User: What is the starting design, and how does it sit on its target?

Reply: It is an antibody Fv against a RadC-like JAB domain-containing protein from Sphingobium, possibly just one domain of it. Every structure and outcome here comes from computation, not measurement.

Target: MAKLDLLILDAAWRPRDRVPLVDDWRAVIGRLLALDGRWLALHQQRLGDAPALPHPADIAVTRALTRRLHPLDMRLADHMIEAGETRFSFRAAGLL

Starting design: VH: EVQLVQSGAEVKKPGESLKISCKASGYTFTYHNMGWVRQMPGKGLEWMGIIVPSLSLTRYSPSFQGQVTISADKSISTAYLQWSSLKASDTAMYYCARQGQGGTYYEYWGQGTLVTVSS VL: DIQMTQSPSSLSASVGDRVTITCQASQDIKMSLNWYQQKPGKAPKLLIYDADKLQTGVPSRFSGSGSGTDFTLTISSLQPEDIATYYCQQFFPGSPSTFGQGTKVEIK

Predicted structure:
């Protein structure tokens, strides 16, 4: 079980807005365009005892999201997975 | 206490193969990425690549793509750097380094493995 | 690739001096920059991460600043044990990580 949010980043890459990543992509796009973000981060909060290690599905989500954002001139700065006290960064791993 | 212990110094001839190791302890091996860094004699640091042990997934600097193999054995918490055919220009100190969790920085470093390749 | 250029290549300073080392990126890398210290014959040691965050256990005389393309490592009062070579490293997404060429710091 995971909660996915898109964070809108300011010029210093600090989060300034948060948009839930829901199945309705048109609604998500509407929120992103209204907030005028160019750099985003995908925040994945994982529930339960599993560590913050990426699964193939997480990699697929990031790839799909990157493809959907490209026509909007938007980019992912990171995909961060959090689970308890563990964290994983796609940026740190070279997966972005 | 986190420790990265590298295999001992190697003296090799051009054309020989070599696999050097970096054994990790004091943490859960699959929770952190491991990088490899080259330092040629009297020169600076060069990032060679990184492995994500949980996925056995590697990324290489373009300068090292196809020149070396980075791998890991999760069952013994060990990362490896390997050449199929050494060149004299491979003479260098090689470091393994562990990333901070969720961070891009290398917070723990091995002691280094000196590889000397000469005829 | 993102190239990192350090200045100066070397410097000599007296104990107690303020030392400034710069690192310039070939493109905007935001705050994606780390600083390392390597003493002679030793492995590198992390000093500063994310441009301005001091690593645990590093003396407070070390500080980092800058963003975008221009970054600075400052040693507020140089000590004898600070004889080392200092390296910056970028880890901006979409590019392989790269180090600067290093700045050697010596005591006069």

Numbering runs sequentially along each chain, not by an antibody scheme. VH covers the target's Pro51–Pro54 loop, its Thr86–Phe88 strand and the helix at Ala92 and Ala93. VL lies against target Trp13, Trp39 and Arg91, and both chains hydrogen-bond to the target's C-terminal backbone. This design is the reference until another outranks it.

User: What happens with VH Leu55Thr, Leu57Phe and Gly102Asp?

Reply: The variant ranks far lower. In the reference, the leucines rest on target Pro54 and Leu95, while VH Gly102 skims the target strand. The variant has no reliable pose, so its contacts cannot be read and no single substitution can be blamed.

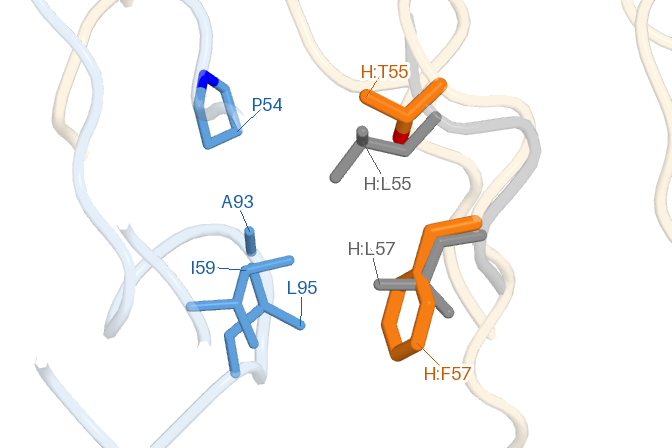
VH Leu57Phe and Leu55Thr are laid onto the earlier pose near target Pro54 and Leu95, with old side chains gray, new ones orange and target residues blue. Only one of the repeated predictions is pictured each time, with dashes for its possible hydrogen bonds; the text goes by what most predictions agree on, which may be fewer bonds.

User: And VH His32Tyr, Ser54Gly and Gln101Leu?

Reply: This is a better predicted binder and becomes the reference. VH Leu101 lies against target Thr86 and Arg87, as glutamine did, and hydrogen-bonds to Arg87 through its own backbone. Leucine may suit the nonpolar parts of those side chains. VH Gly54 loosens the contact with target Leu53, and neither residue at VH 32 steadily touches the target, so the credit stays with the group.

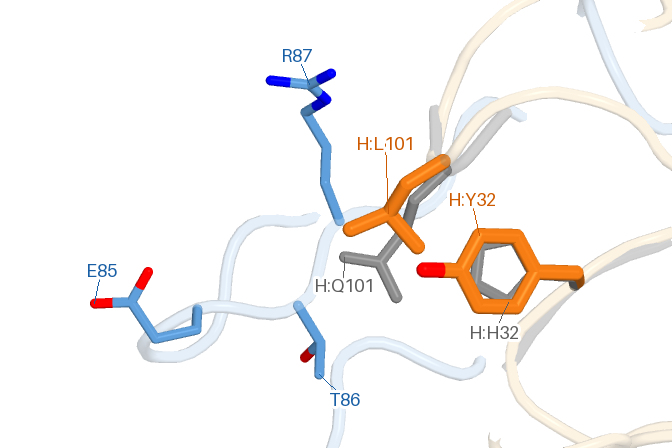
VH Gln101Leu and His32Tyr are shown with target Glu85, Thr86 and Arg87.

User: How do VH Tyr31Trp, Leu57Ile and Gly103Leu fare?

Reply: They rank about level with the reference, which stays. VH Trp31 keeps target Thr86 but loses Pro51, while VH Ile57 sits more firmly on target Leu95. VH Leu103 only brushes target Arg87 and Ala92. Small gains and losses may cancel.

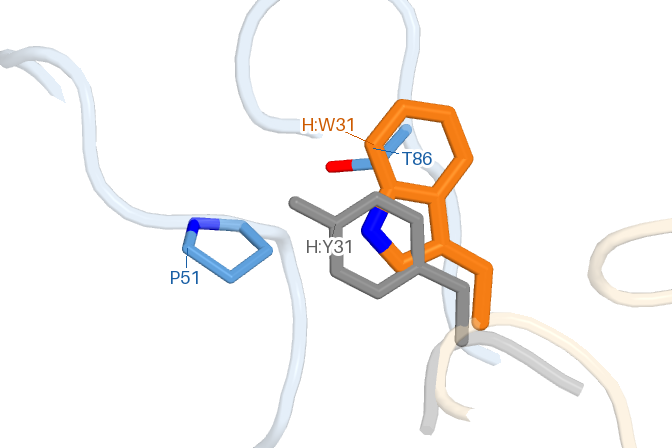
VH Tyr31Trp is shown beside target Pro51 and Thr86.

User: What about VH Val52Leu with VL Pro93Asp?

Reply: The pair ranks lower. VH Leu52 keeps target Ala93 but loses Phe88. VL Pro93 nestles among target Trp13, Ala77, Arg91 and Leu96, whereas aspartate only grazes the latter two. A charged group plausibly suits this largely nonpolar pocket less well than proline's compact ring.

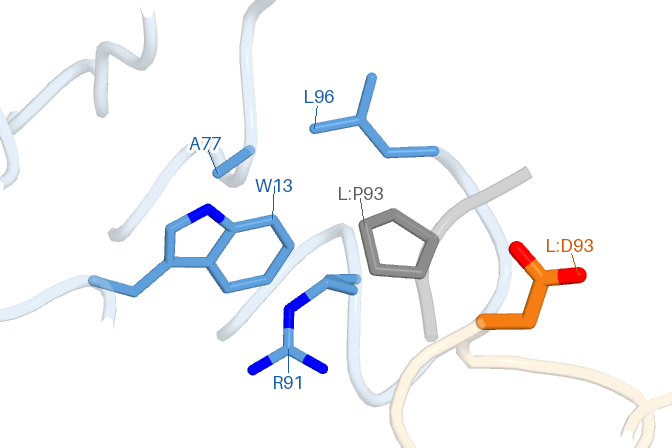
VL Pro93Asp is shown among target Trp13, Ala77, Arg91 and Leu96.

User: What comes of VH Gly103Met and VL Met31Ile?

Reply: The design ranks higher, and both substitutions pass into the reference. VL Met31 hardly reaches target Ala12, but isoleucine settles against Ala12 and Trp13. Its branched hydrocarbon probably fits that nonpolar patch well. VH Met103 makes only glancing contact with target Arg87 and Ala92, though neither substitution is tested alone.

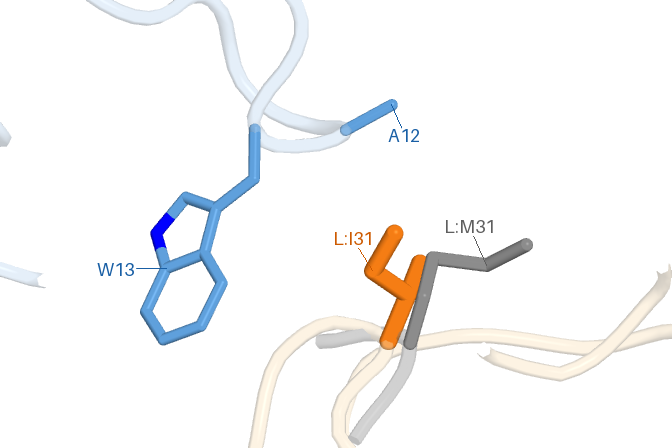
VL Met31Ile is shown beside target Ala12 and Trp13.

User: And VH Arg59Lys with VL Phe92Thr?

Reply: That gives a poorer predicted binder. VH Lys59 keeps the charge and touches target Gly94, but lacks arginine's hydrogen bond to that backbone. VL Thr92 gives up phenylalanine's aromatic contact with target Trp13 and Trp39. Either loss could matter.

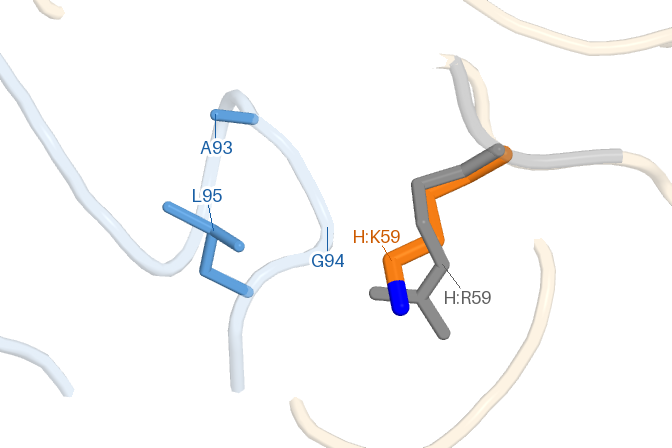
VH Arg59Lys is shown near target Ala93, Gly94 and Leu95.

User: How about VH Tyr31Leu with VL Ser32Gly and Phe91Ser?

Reply: It ranks below the reference. VH Leu31 keeps target Pro51 and trades Thr86 for Leu53. VL Gly32 loses serine's light touch on target Trp13 and Arg91, while VL 91 brushes Arg91 either way. VL Ile31 also slips off Trp13, suggesting that smaller neighbours support it less well.

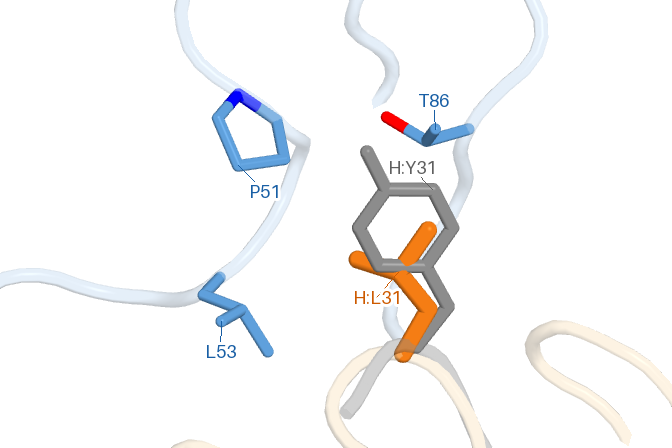
VH Tyr31Leu is shown with target Pro51, Leu53 and Thr86.

User: What do VH Tyr32His, VH Leu101Gln and VL Ser32Asp do?

Reply: Together they rank lower. VH Gln101 adds a hydrogen bond to the backbone of target Arg87, VL Asp32 forms a salt bridge with target Arg91, and VH His32 stays clear of the target. However, VL Ile31 loses target Trp13. The new polar bonds may not repay the cost of shedding water, though this round cannot separate the causes.

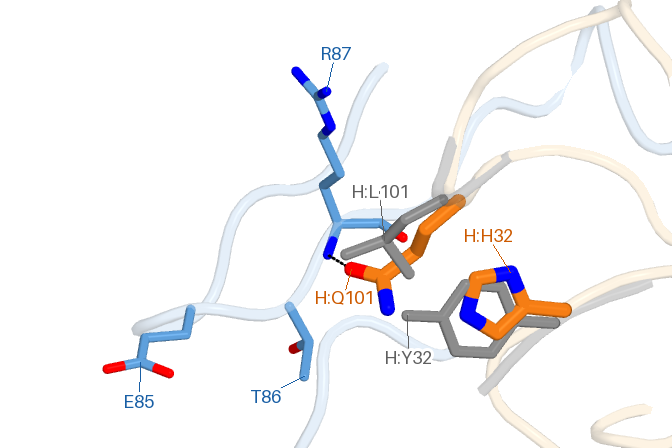
VH Leu101Gln and Tyr32His are shown with target Glu85, Thr86 and Arg87.

User: And VH Thr30Met, Arg59Ser and Gln99Leu?

Reply: The result is a much poorer predicted binder. VH Ser59 loses the hydrogen bond to target Gly94, and VH Leu99 still touches target Ala92 but has no amide to bond with its backbone. VH Leu101's bond to target Arg87 goes too, while VH 30 still just skims target Leu53. Losing these polar anchors is the likely cost.

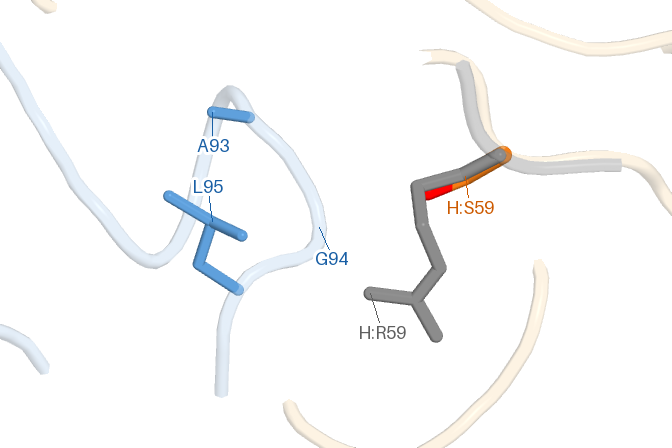
VH Arg59Ser is shown near target Ala93, Gly94 and Leu95.

User: What about VH Tyr31Asn, VH Leu57Phe and VL Ser32Tyr?

Reply: This ranks far lower, with no trustworthy pose. The substitutions remove the ring lying on target Pro51 and Thr86, and add bulk beside target Leu95, Trp13 and Arg91. VH Phe57 also features in the opening round's lost pose, which makes it suspect without isolating it.

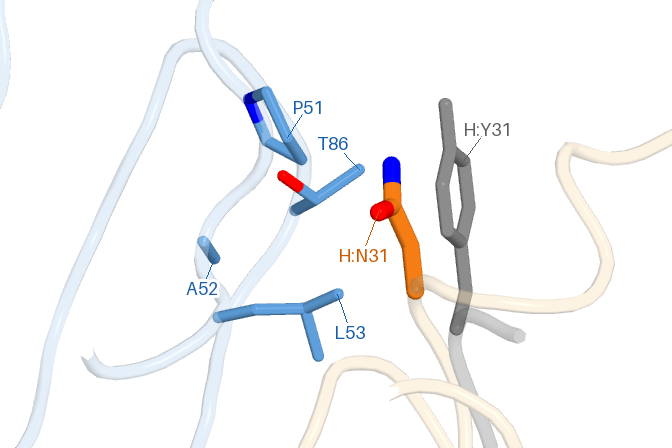
VH Tyr31Asn is shown with target Pro51, Leu53 and Thr86.

User: How does VH Thr30Arg with VL Pro93Glu turn out?

Reply: It ranks much lower. VH Arg30 merely grazes target Pro51 and Leu53. VL Glu93 loses proline's snug fit and its backbone hydrogen bond to target Arg75, echoing aspartate's poor fit here. A salt bridge appears between VL Asp52 and target Arg14, but contacts elsewhere with target Trp13, Arg91 and Ala92 fall away.

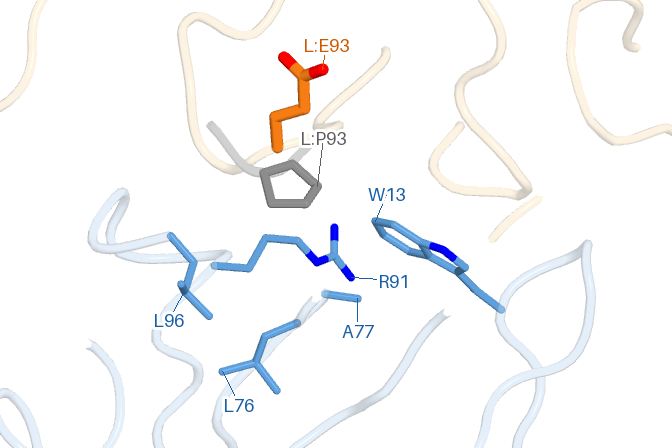
VL Pro93Glu is shown among target Trp13, Ala77, Arg91 and Leu96.

User: And VH Met103Phe with VL Phe91Leu and Pro93Tyr?

Reply: This is a far poorer predicted binder. VH Phe103 gains firmer contact with target Arg87, and VL Leu91 meets target Ala92 and bonds to Arg91 through its backbone. But VL Tyr93 retains only target Leu96 from proline's pocket. Since tyrosine is uncharged, proline's shape and rigidity seem to matter beyond simply avoiding charge.

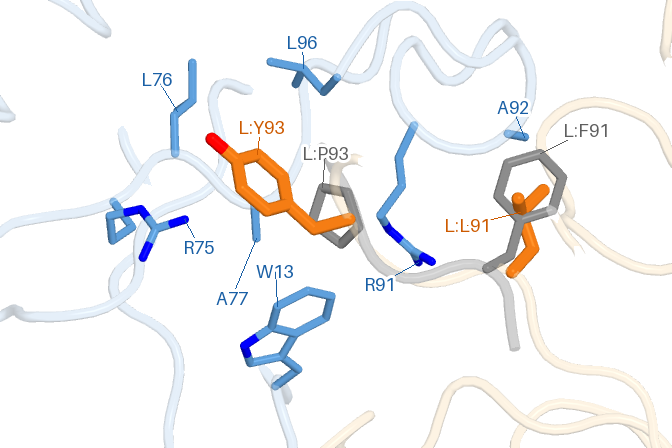
VL Pro93Tyr and Phe91Leu are shown with target Trp13, Arg91, Ala92 and Leu96.

User: What follows from VH Gly102Tyr and VL Ser32Asp?

Reply: The variant ranks far lower and has no dependable pose. VL Asp32 allows a pose in an earlier round, so suspicion leans toward VH 102. Glycine there lies close to target Arg87, Phe88 and Ser89, perhaps leaving no room for tyrosine or for the earlier aspartate.

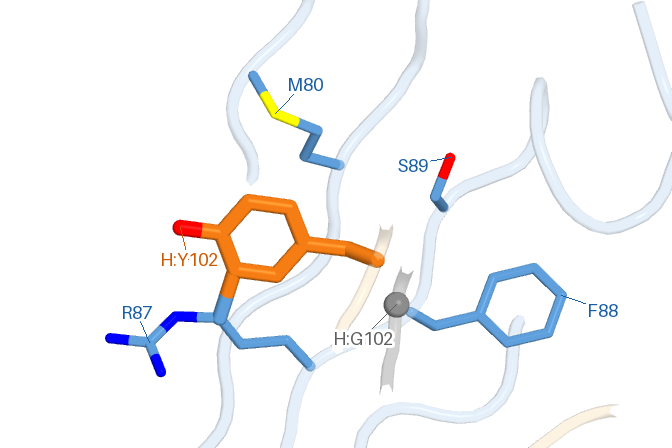
VH Gly102Tyr is shown beside target Arg87, Phe88 and Ser89.

User: How about VH Thr30Val and Leu55Trp?

Reply: They make a much poorer predicted binder. VH 30 still only brushes target Leu53. VH Trp55 keeps target Pro54, bonds to its backbone and reaches target Ile59, but gives up leucine's contact with target Phe88. That loss may matter, though the contacts do not explain so large a drop.

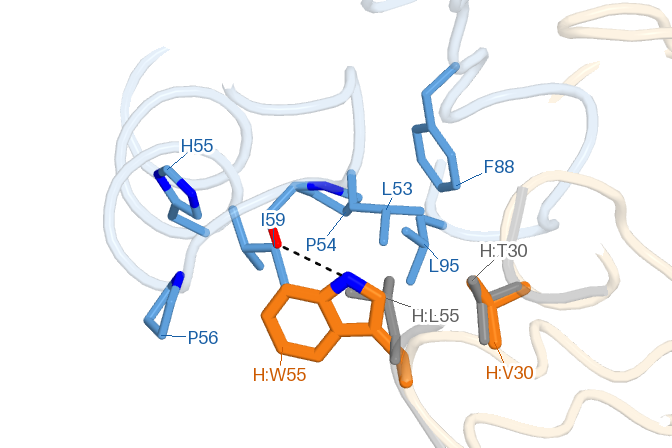
VH Leu55Trp and Thr30Val are shown with target Leu53, Pro54, Ile59 and Phe88.

User: And VH Asn33Ser, VH Thr104Ile and VL Gly94Ala?

Reply: The design falls far lower in rank, and its pose is too uncertain to read. In the reference, VH Asn33 skims the target helix, VH Thr104 rests on target Arg91 and Ala92, and VL Gly94 bonds backbone to backbone with target Leu96. Even alanine might disturb that pairing, but the cause is unresolved.

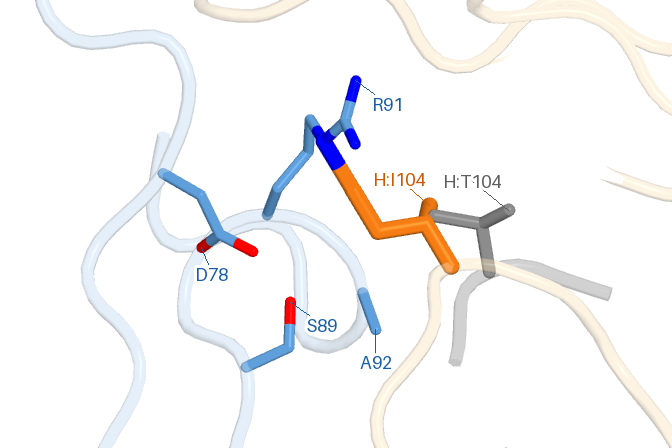
VH Thr104Ile is shown near target Ser89, Arg91 and Ala92.

User: What of VH Arg59Leu, VH Leu101Tyr and VL Ile31Phe?

Reply: This variant ranks far below the reference, without a credible pose. Leucine cannot make arginine's bond to target Gly94, and the larger rings might crowd target Thr86 and Arg87 on one side and Ala12 and Trp13 on the other.

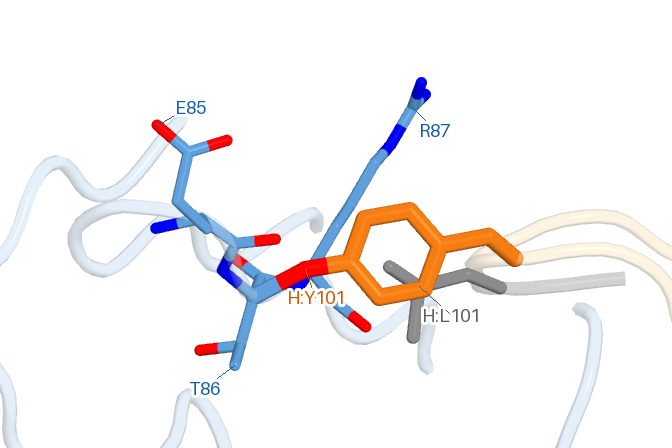
VH Leu101Tyr is shown with target Glu85, Thr86 and Arg87.

User: And VL Lys53Asn with Ser95Lys?

Reply: The ranking is essentially unchanged, and the reference stays. Neither position steadily contacts the target before or after, which probably explains the tolerance.

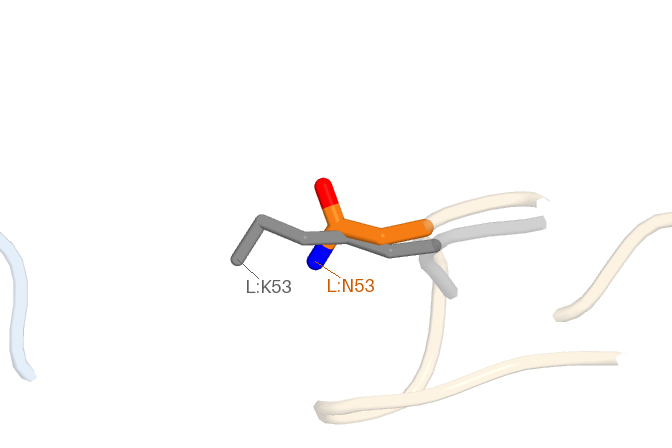
VL Lys53Asn is shown, with no target residue close enough to draw.

User: Which design comes out best, and what does this target want?

Reply: The best carries VH His32Tyr, Ser54Gly, Gln101Leu and Gly103Met, plus VL Met31Ile. It is a far better predicted binder than the start, with moderate confidence in its modelled interface.

Final design: VH: EVQLVQSGAEVKKPGESLKISCKASGYTFTYYNMGWVRQMPGKGLEWMGIIVPGLSLTRYSPSFQGQVTISADKSISTAYLQWSSLKASDTAMYYCARQGLGMTYYEYWGQGTLVTVSS VL: DIQMTQSPSSLSASVGDRVTITCQASQDIKISLNWYQQKPGKAPKLLIYDADKLQTGVPSRFSGSGSGTDFTLTISSLQPEDIATYYCQQFFPGSPSTFGQGTKVEIK

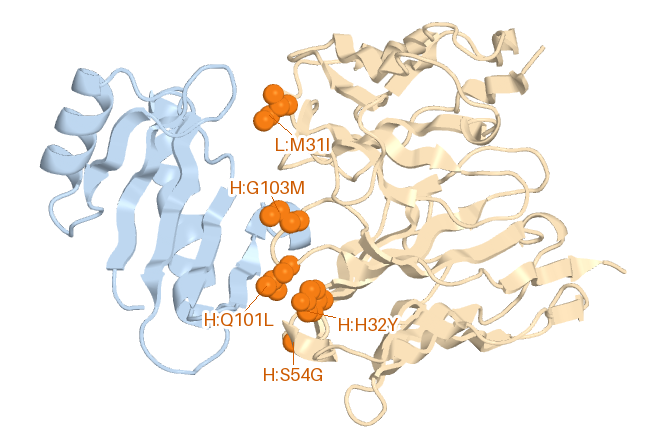
The whole final complex is shown with the target pale blue, the binder pale orange and side chains that differ from the start as orange spheres.

The predictions favor close nonpolar packing around the target's two tryptophans: isoleucine at VL 31, an aromatic ring at VL 92 and proline at VL 93. On VH, they favor an aromatic residue at 31 and moderate aliphatic side chains at 52, 55, 57 and 101, covering the target's Pro51–Pro54 loop, strand and Leu95. VH Thr104 rests on the helix, while VH Arg59, VH Gln99 and VL Gly94 anchor the target backbone at Gly94, Ala92 and Leu96.

Because substitutions come in groups, these preferences are inferences. The predictions argue against replacing VL Pro93 or VH Arg59, adding a side chain at VH 102, placing large rings at VH 55 or 57, and trading established packing for a new salt bridge.